Side-chain requirements of a minibinder against an SRPBCC domain-containing protein

The surface that the binder covers on this SRPBCC domain-containing protein is largely hydrophobic, formed by a helical stretch, neighbouring loops and part of a strand. The binder is a three-helix miniprotein of 65 residues. All structures and outcomes described here come from computation, and none has been checked by experiment.

Target sequence: MKTVRTEITIHAPAEKIWNILMDFEQYPYWNPFIKKISGEKKQHGKLEAFIQPEGQSGMRFRPTIQKYEPNREFQWLGNLWFSGIFDGRHSFKLIPLENGSTLFIHAEQFTGLLVTPLWRMLYAPTLKGFESMNVALKQRAETL

Starting binder sequence: QSEEIEAIAEIIARLLLHNLGGDPDDPKFRKAMLAAIKKLAKEQGDDNEELLEELEELEEEAEEQ

Predicted complex (target, then binder):
Amino acid sequence: MKTVRTEITIHAPAEKIWNILMDFEQYPYWNPFIKKISGEKKQHGKLEAFIQPEGQSGMRFRPTIQKYEPNREFQWLGNLWFSGIFDGRHSFKLIPLENGSTLFIHAEQFTGLLVTPLWRMLYAPTLKGFESMNVALKQRAETL
Amino acid sequence: QSEEIEAIAEIIARLLLHNLGGDPDDPKFRKAMLAAIKKLAKEQGDDNEELLEELEELEEEAEEQ
């Protein structure tokens, strides 16, 4: 198992950030990494997402929501065709801080046959994509 | 990891980076990726026998479409 994990402090309440994360129709206008997302916003809900790291053609994923805890955590699990090839557990966590800000944790756990052989080529683009999204989310939450 | 595994991984990475439209079910992408992934699974040893069976089943289903 390989992990990419990022954090960013956002000067907004968790509920405001959650509402931005759940407004799937607006993702094409602000999110530089998850260019499109749609689907059922509930545990076990089915999603479709188009994820395009900078400089790449991108890929469509059809993950299933694993955790749906409003204002706290949103997690999905996707795979390439079936489990065991290339599996990604993608998570957004919101932790309220004492000053009214929120810590946003953006992580993915990768498993499957392809992960170790491709890690050298996966890590940096994924990390950059997460960090770019985190900055854009922060800007949107702090200006709305 | 061996030179063979690295070479196959490079092919897979190029397929992922240059798949227009990003559809994992595109017939040309799926065919090329399945061939490369099967080869990778064989090069990594016997621990992948169950996975190879699933990949072969998927390959047969793709040819029926």

Initially, the binder's first helix lies along target residues L114, P117, L118 and M121. The end of that helix and the following loop meet the target between Q56 and R62, while the second and third helices gather around target W81, F82, I85 and L113. Each candidate is made from, and compared with, the best design so far, called the reference. Edits always name binder residues.

The first candidate, N19D, leaves predicted binding about the same. The loop asparagine makes a hydrogen bond to target S57 through the backbone, whereas aspartate only grazes that residue. Binder L17 also loses a hydrogen bond to S57, but binder H18 gains one, so the loop seems able to compensate. The starting design remains the reference.

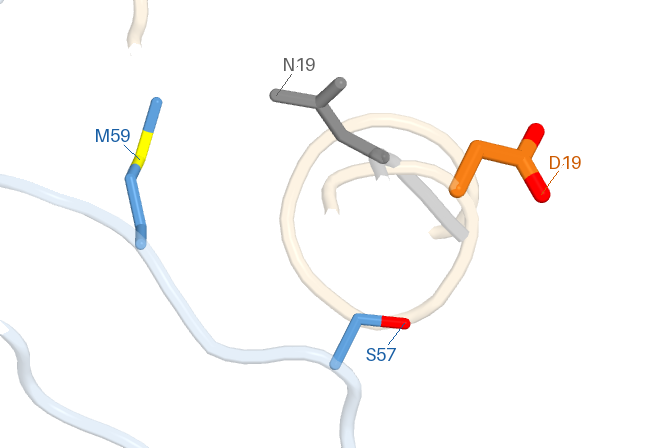
N19D beside target S57 and M59, with the old side chain in gray, the new one in orange and target residues in blue. In every panel, a dashed line is a polar contact in that particular model; the text goes by what most predictions agree on, which may be fewer bonds.

With N19G+I37D+L58R, the modelled interaction gets far weaker, and no reliable bound arrangement emerges. In the reference, binder I37 rests against target W81, I85 and L114, and binder L58 against W81 and F82. Placing charges among these nonpolar groups is probably costly, although the loop glycine may also contribute.

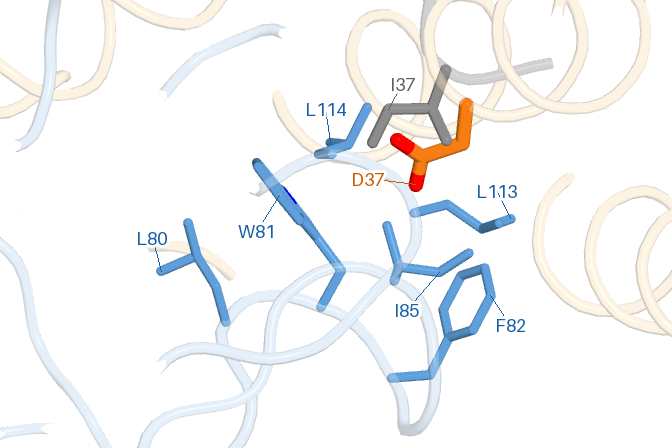
I37D among target L80, W81, F82, I85, L113 and L114.

L16N alone is predicted to bind far worse. The leucine, in the first helix, lies against target M59, and without it the binder cannot be placed with confidence. Asparagine is similar in size but polar, which suggests that this site needs a hydrocarbon side chain.

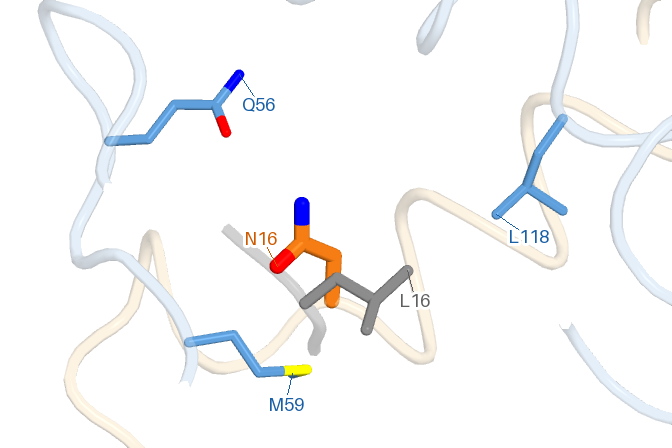
L16N laid onto the earlier design's pose, near target Q56, M59 and L118.

Computed binding also drops sharply for I12V+A41D+E54D, which yields no dependable complex. Valine shortens the side chain that meets target L114 and L118, one aspartate brings a charge to the edge of target L113, and the other offers less chain to lie along target F82. Any of these could be responsible.

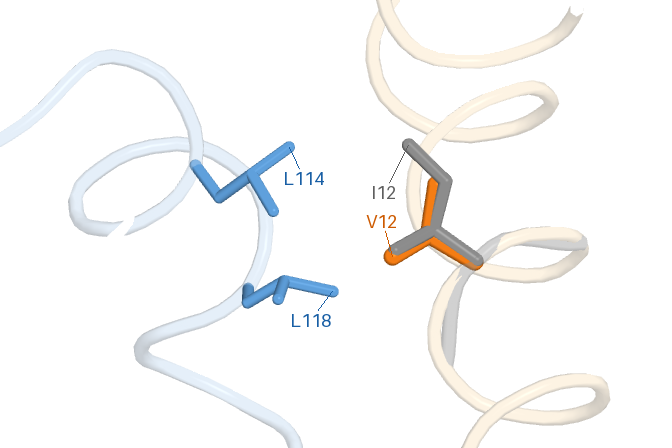
I12V next to target L114 and L118.

G22Y makes the modelled interaction much weaker. The loop glycine forms a main-chain hydrogen bond with the backbone of target R60, and the tyrosine variant has no well-defined position on the target. Glycine permits close approach and backbone angles that other residues resist, and tyrosine plausibly interferes with one or both.

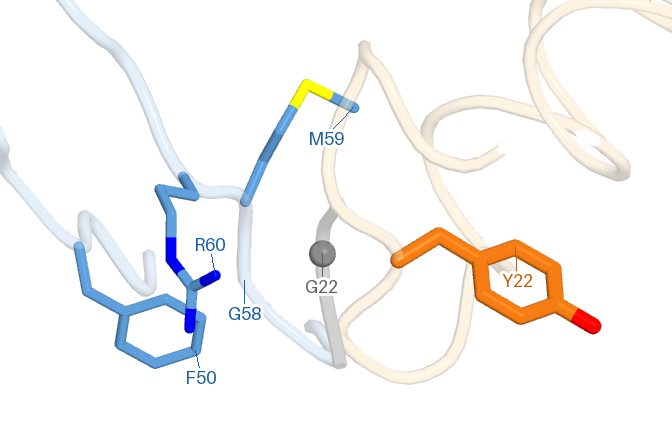
G22Y with target F50, G58, M59 and R60.

For E10I, computed binding hardly moves. The glutamate in the first helix only brushes target M121, and isoleucine makes no lasting contact, as might be expected of a peripheral position. The edit is not kept.

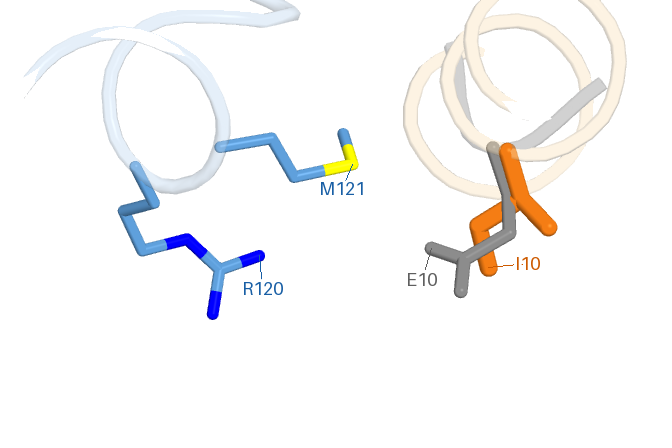
E10I near target R120 and M121.

The candidate I5E+N19H+I37L is predicted to bind much worse, and its placement is uncertain. Glutamate replaces a hydrophobic contact with target P117, and histidine alters the loop at target S57. Leucine keeps position 37 nonpolar but moves the side chain's branch point beside target W81, I85 and L114. These effects cannot be separated.

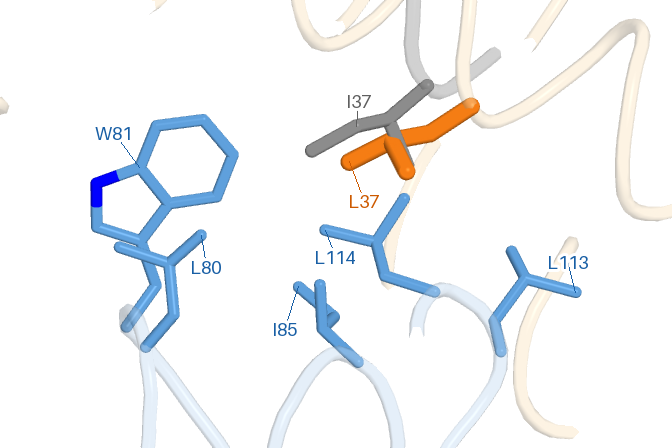
I37L among target L80, W81, I85, L113 and L114.

With L20P+Q44M, computed binding goes up. Glutamine at position 44, in the second helix, scarcely reaches target L113 and P117, whereas methionine settles against both, as suits a flexible nonpolar chain. Proline lightly touches target S57, where leucine had no stable contact, and may stiffen the loop. Binder A9 also gains contact with target L118. Neither edit is tested alone, and both enter the new reference.

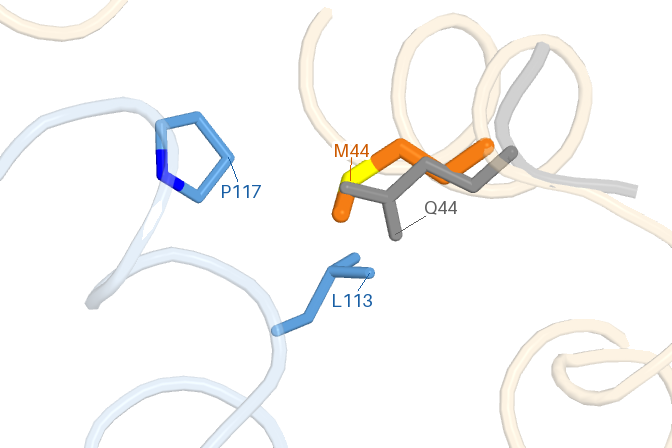
Q44M beside target L113 and P117.

E10L produces no appreciable change in predicted binding. Leucine does lie against target M121, which glutamate only skims, and binder D23 gains contact with target R60. Added contact at this margin does not appear to be enough, and the reference stands.

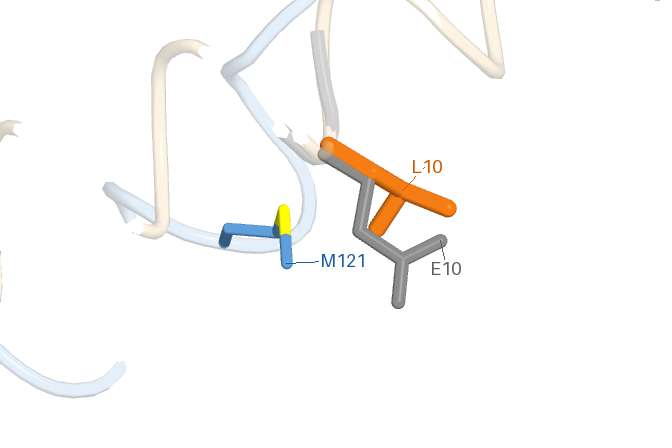
E10L beside target M121.

P20T+R30L sends computed binding steeply down, leaving no credible bound structure. Threonine removes the proline's restraint on the loop near target S57, and leucine replaces an arginine in the second helix that lies against target W81. A branched side chain may fit that ring poorly, but the loop edit could equally be the cause.

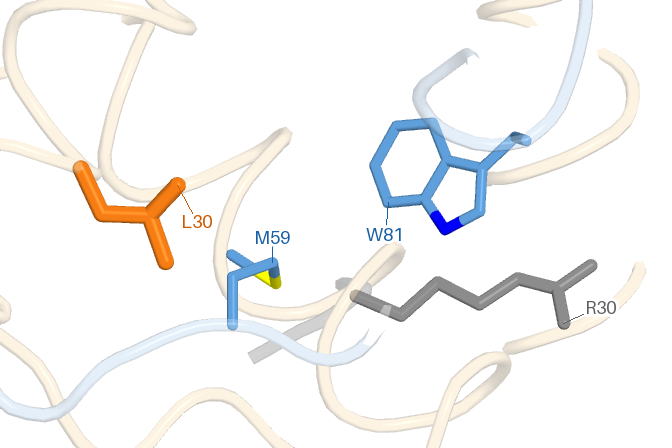
R30L laid onto the earlier design's pose, with target M59 and W81.

The modelled interaction is far weaker for E10K+L16M+M33P, again without a trustworthy complex. Lysine reverses a charge near target M121, and methionine replaces a leucine whose backbone now hydrogen bonds to target S57. Proline is a likely culprit, since it removes a side chain that contacts target W81 and tends to break helices, but its effect is not isolated.

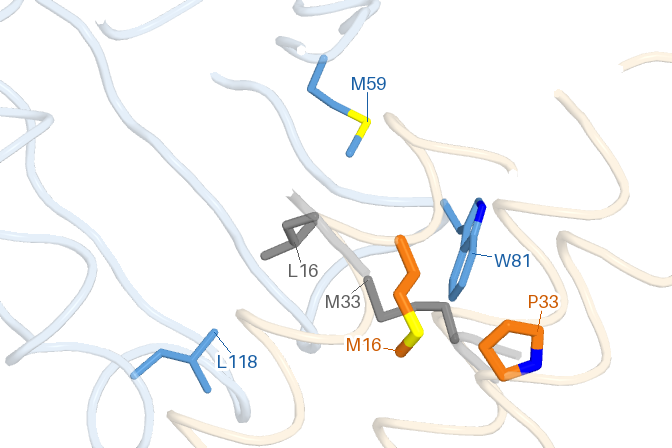
L16M and M33P laid onto the earlier design's pose, with target M59, W81 and L118.

I5L+I37T is predicted to bind worse. Leucine at position 5 loses the isoleucine's contact with target P117. The smaller, more polar threonine keeps target I85 but gives up W81 and L114. Binder L55 gains contact with W81, while binder A9, R30 and L51 lose theirs with target L118, W81 and L113, respectively. The pattern suggests a general loosening of the hydrophobic interface.

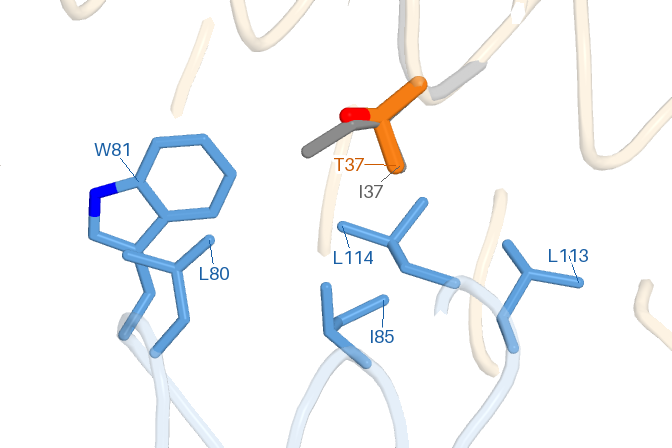
I37T among target L80, W81, I85, L113 and L114.

Under Q1H+L16K+L55I, computed binding falls a long way and the binder finds no convincing position. The terminal glutamine has no persistent contact in this reference, so suspicion falls on the other edits. Lysine puts a charge near target M59 and L118, and isoleucine reshapes the third helix's contact with target F82 and I85.

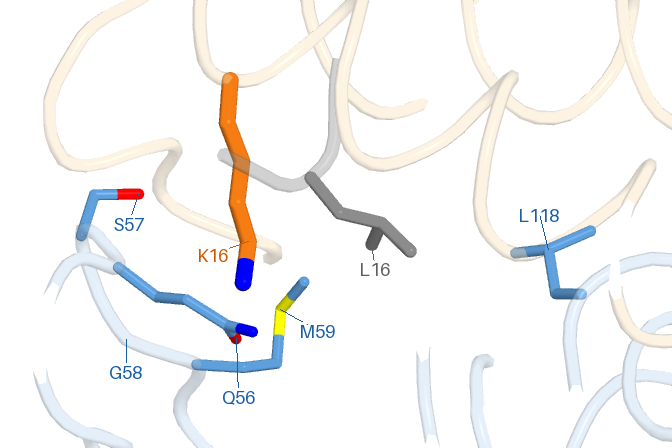
L16K laid onto the earlier design's pose, near target Q56, S57, G58, M59 and L118.

L17F makes the modelled interaction stronger. At the end of the first helix, leucine contacts target Q56 and hydrogen bonds to S57 through its backbone. Phenylalanine retains both partners and also reaches target M121 and L122, so its ring apparently bridges the target's loop and helix. Although binder N19 loses its hydrogen bond to S57, this candidate becomes the reference.

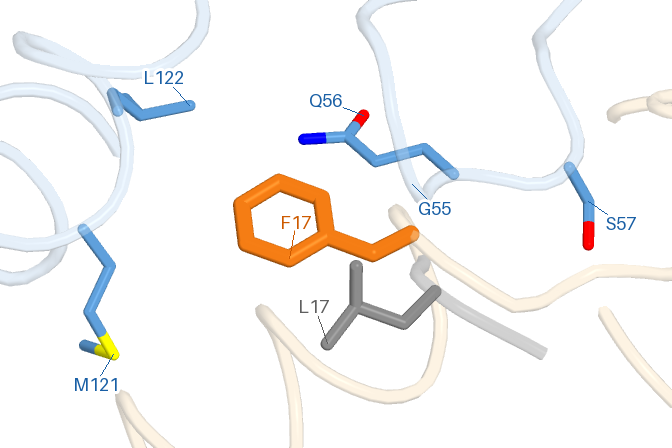
L17F with target G55, Q56, S57, M121 and L122.

A13E+N19S is predicted to bind about as well as the reference. Glutamate in the first helix keeps the alanine's contact with target M121 but not with L118, and serine, like asparagine, only skirts target S57 and G58. Binder F17 loses M121 and binder A9 loses L118, while binder D23 and D25 form salt bridges with target R62 and binder P24 meets target L80. The gains and losses seem to cancel, and neither edit is retained.

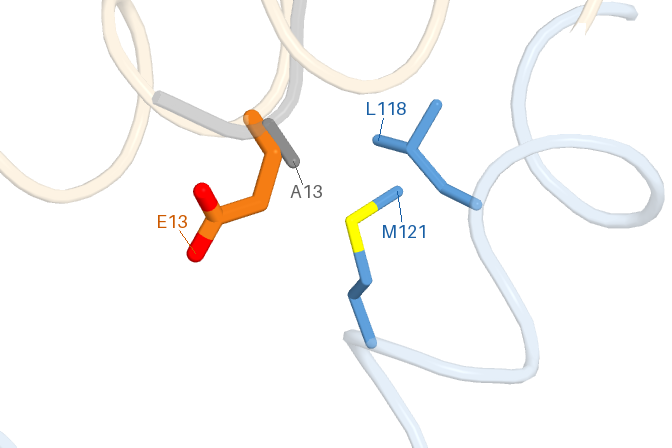
A13E next to target L118 and M121.

Computed binding rises with D25N+R30Q+E54R. Position 25, in the loop, stays marginal to target W81 and loses its slight contact with R62. Glutamine at 30 still lies against W81, and arginine at 54 against target F82, while binder L58 loses F82. These contacts do not explain the gain. Arginine can interact favourably with aromatic rings, and the binder becomes less negative, but both explanations are conjecture. All three edits are carried forward.

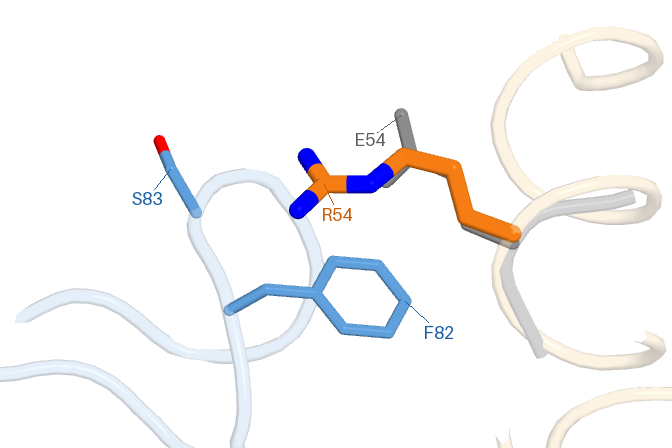
E54R beside target F82 and S83.

Q1L+P27L+M33L weakens the modelled interaction. In the current reference, binder Q1 touches target P117 and hydrogen bonds to its backbone, and leucine preserves only the touch. Position 27 stays clear of the target, and leucine at 33 still meets W81. Binder L16 and F17 gain target M59, and F17 trades M121 for L118. Binder F29 loses M59, and binder E10 loses a salt bridge with target R120. The lost polar bonds may matter, though no single edit can be blamed.

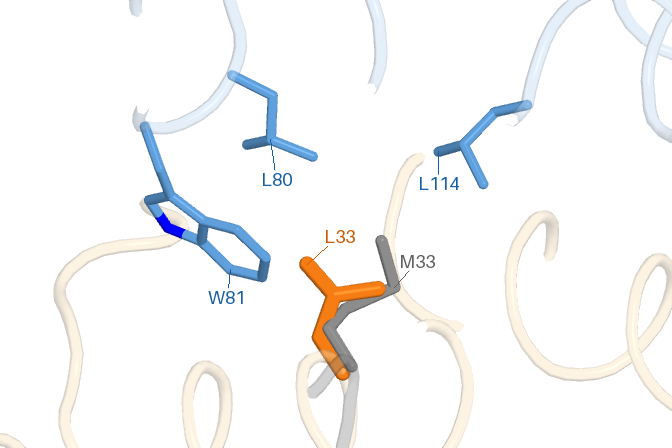
M33L with target L80, W81 and L114.

L16F+A41I+R54N is predicted to bind worse. Phenylalanine contacts target M59, L80 and F86, where leucine only lightly meets M59 and L118. Isoleucine presses against target L113 more fully than alanine, and asparagine remains on target F82. Binder P24 gains target R60, but binder I37 loses I85. The bulkier residues may displace neighbouring contacts, or the arginine may be missed.

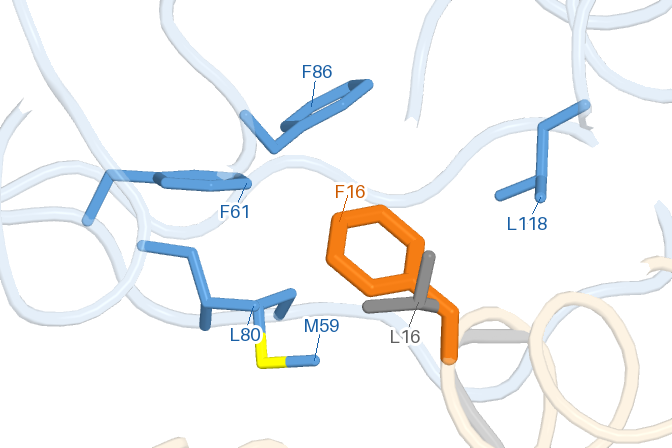
L16F among target M59, F61, L80, F86 and L118.

The best design overall therefore carries L17F+L20P+D25N+R30Q+Q44M+E54R. It is predicted to bind far better than the starting design, with a confidently modelled interface.

Final binder sequence: QSEEIEAIAEIIARLLFHNPGGDPNDPKFQKAMLAAIKKLAKEMGDDNEELLERLEELEEEAEEQ

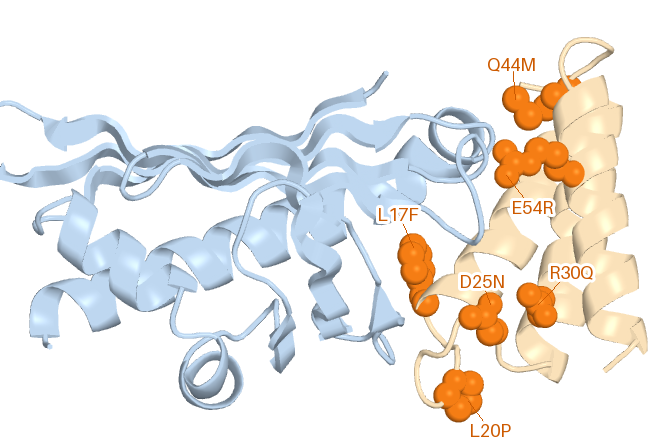
The final complex, with the target in pale blue, the binder in pale orange and side chains that differ from the start as orange spheres.

The predictions favour a binder that surrounds the target's W81, F82 and I85 with nonpolar side chains, here F29, M33, L34, I37, L51, L55 and L58. Every candidate replacing binder I37 fares worse, although always alongside other edits. The target's helical stretch is covered by small alanines at binder positions 9 and 13, isoleucine at 12, leucine at 40 and methionine at 44. The clearest single-edit evidence favours leucine over asparagine at 16, an aromatic ring at 17 reaching from target Q56 to M121, and glycine over tyrosine at 22, against the backbone of target R60.

At the rim, the predictions favour binder P20 together with M44, and N25 and Q30 together with R54, while positions 10 and 19 tolerate some substitutions with little effect. They argue against polar or charged groups within the hydrophobic patches, proline in the middle of the second helix, and bulk added without regard to neighbouring contacts.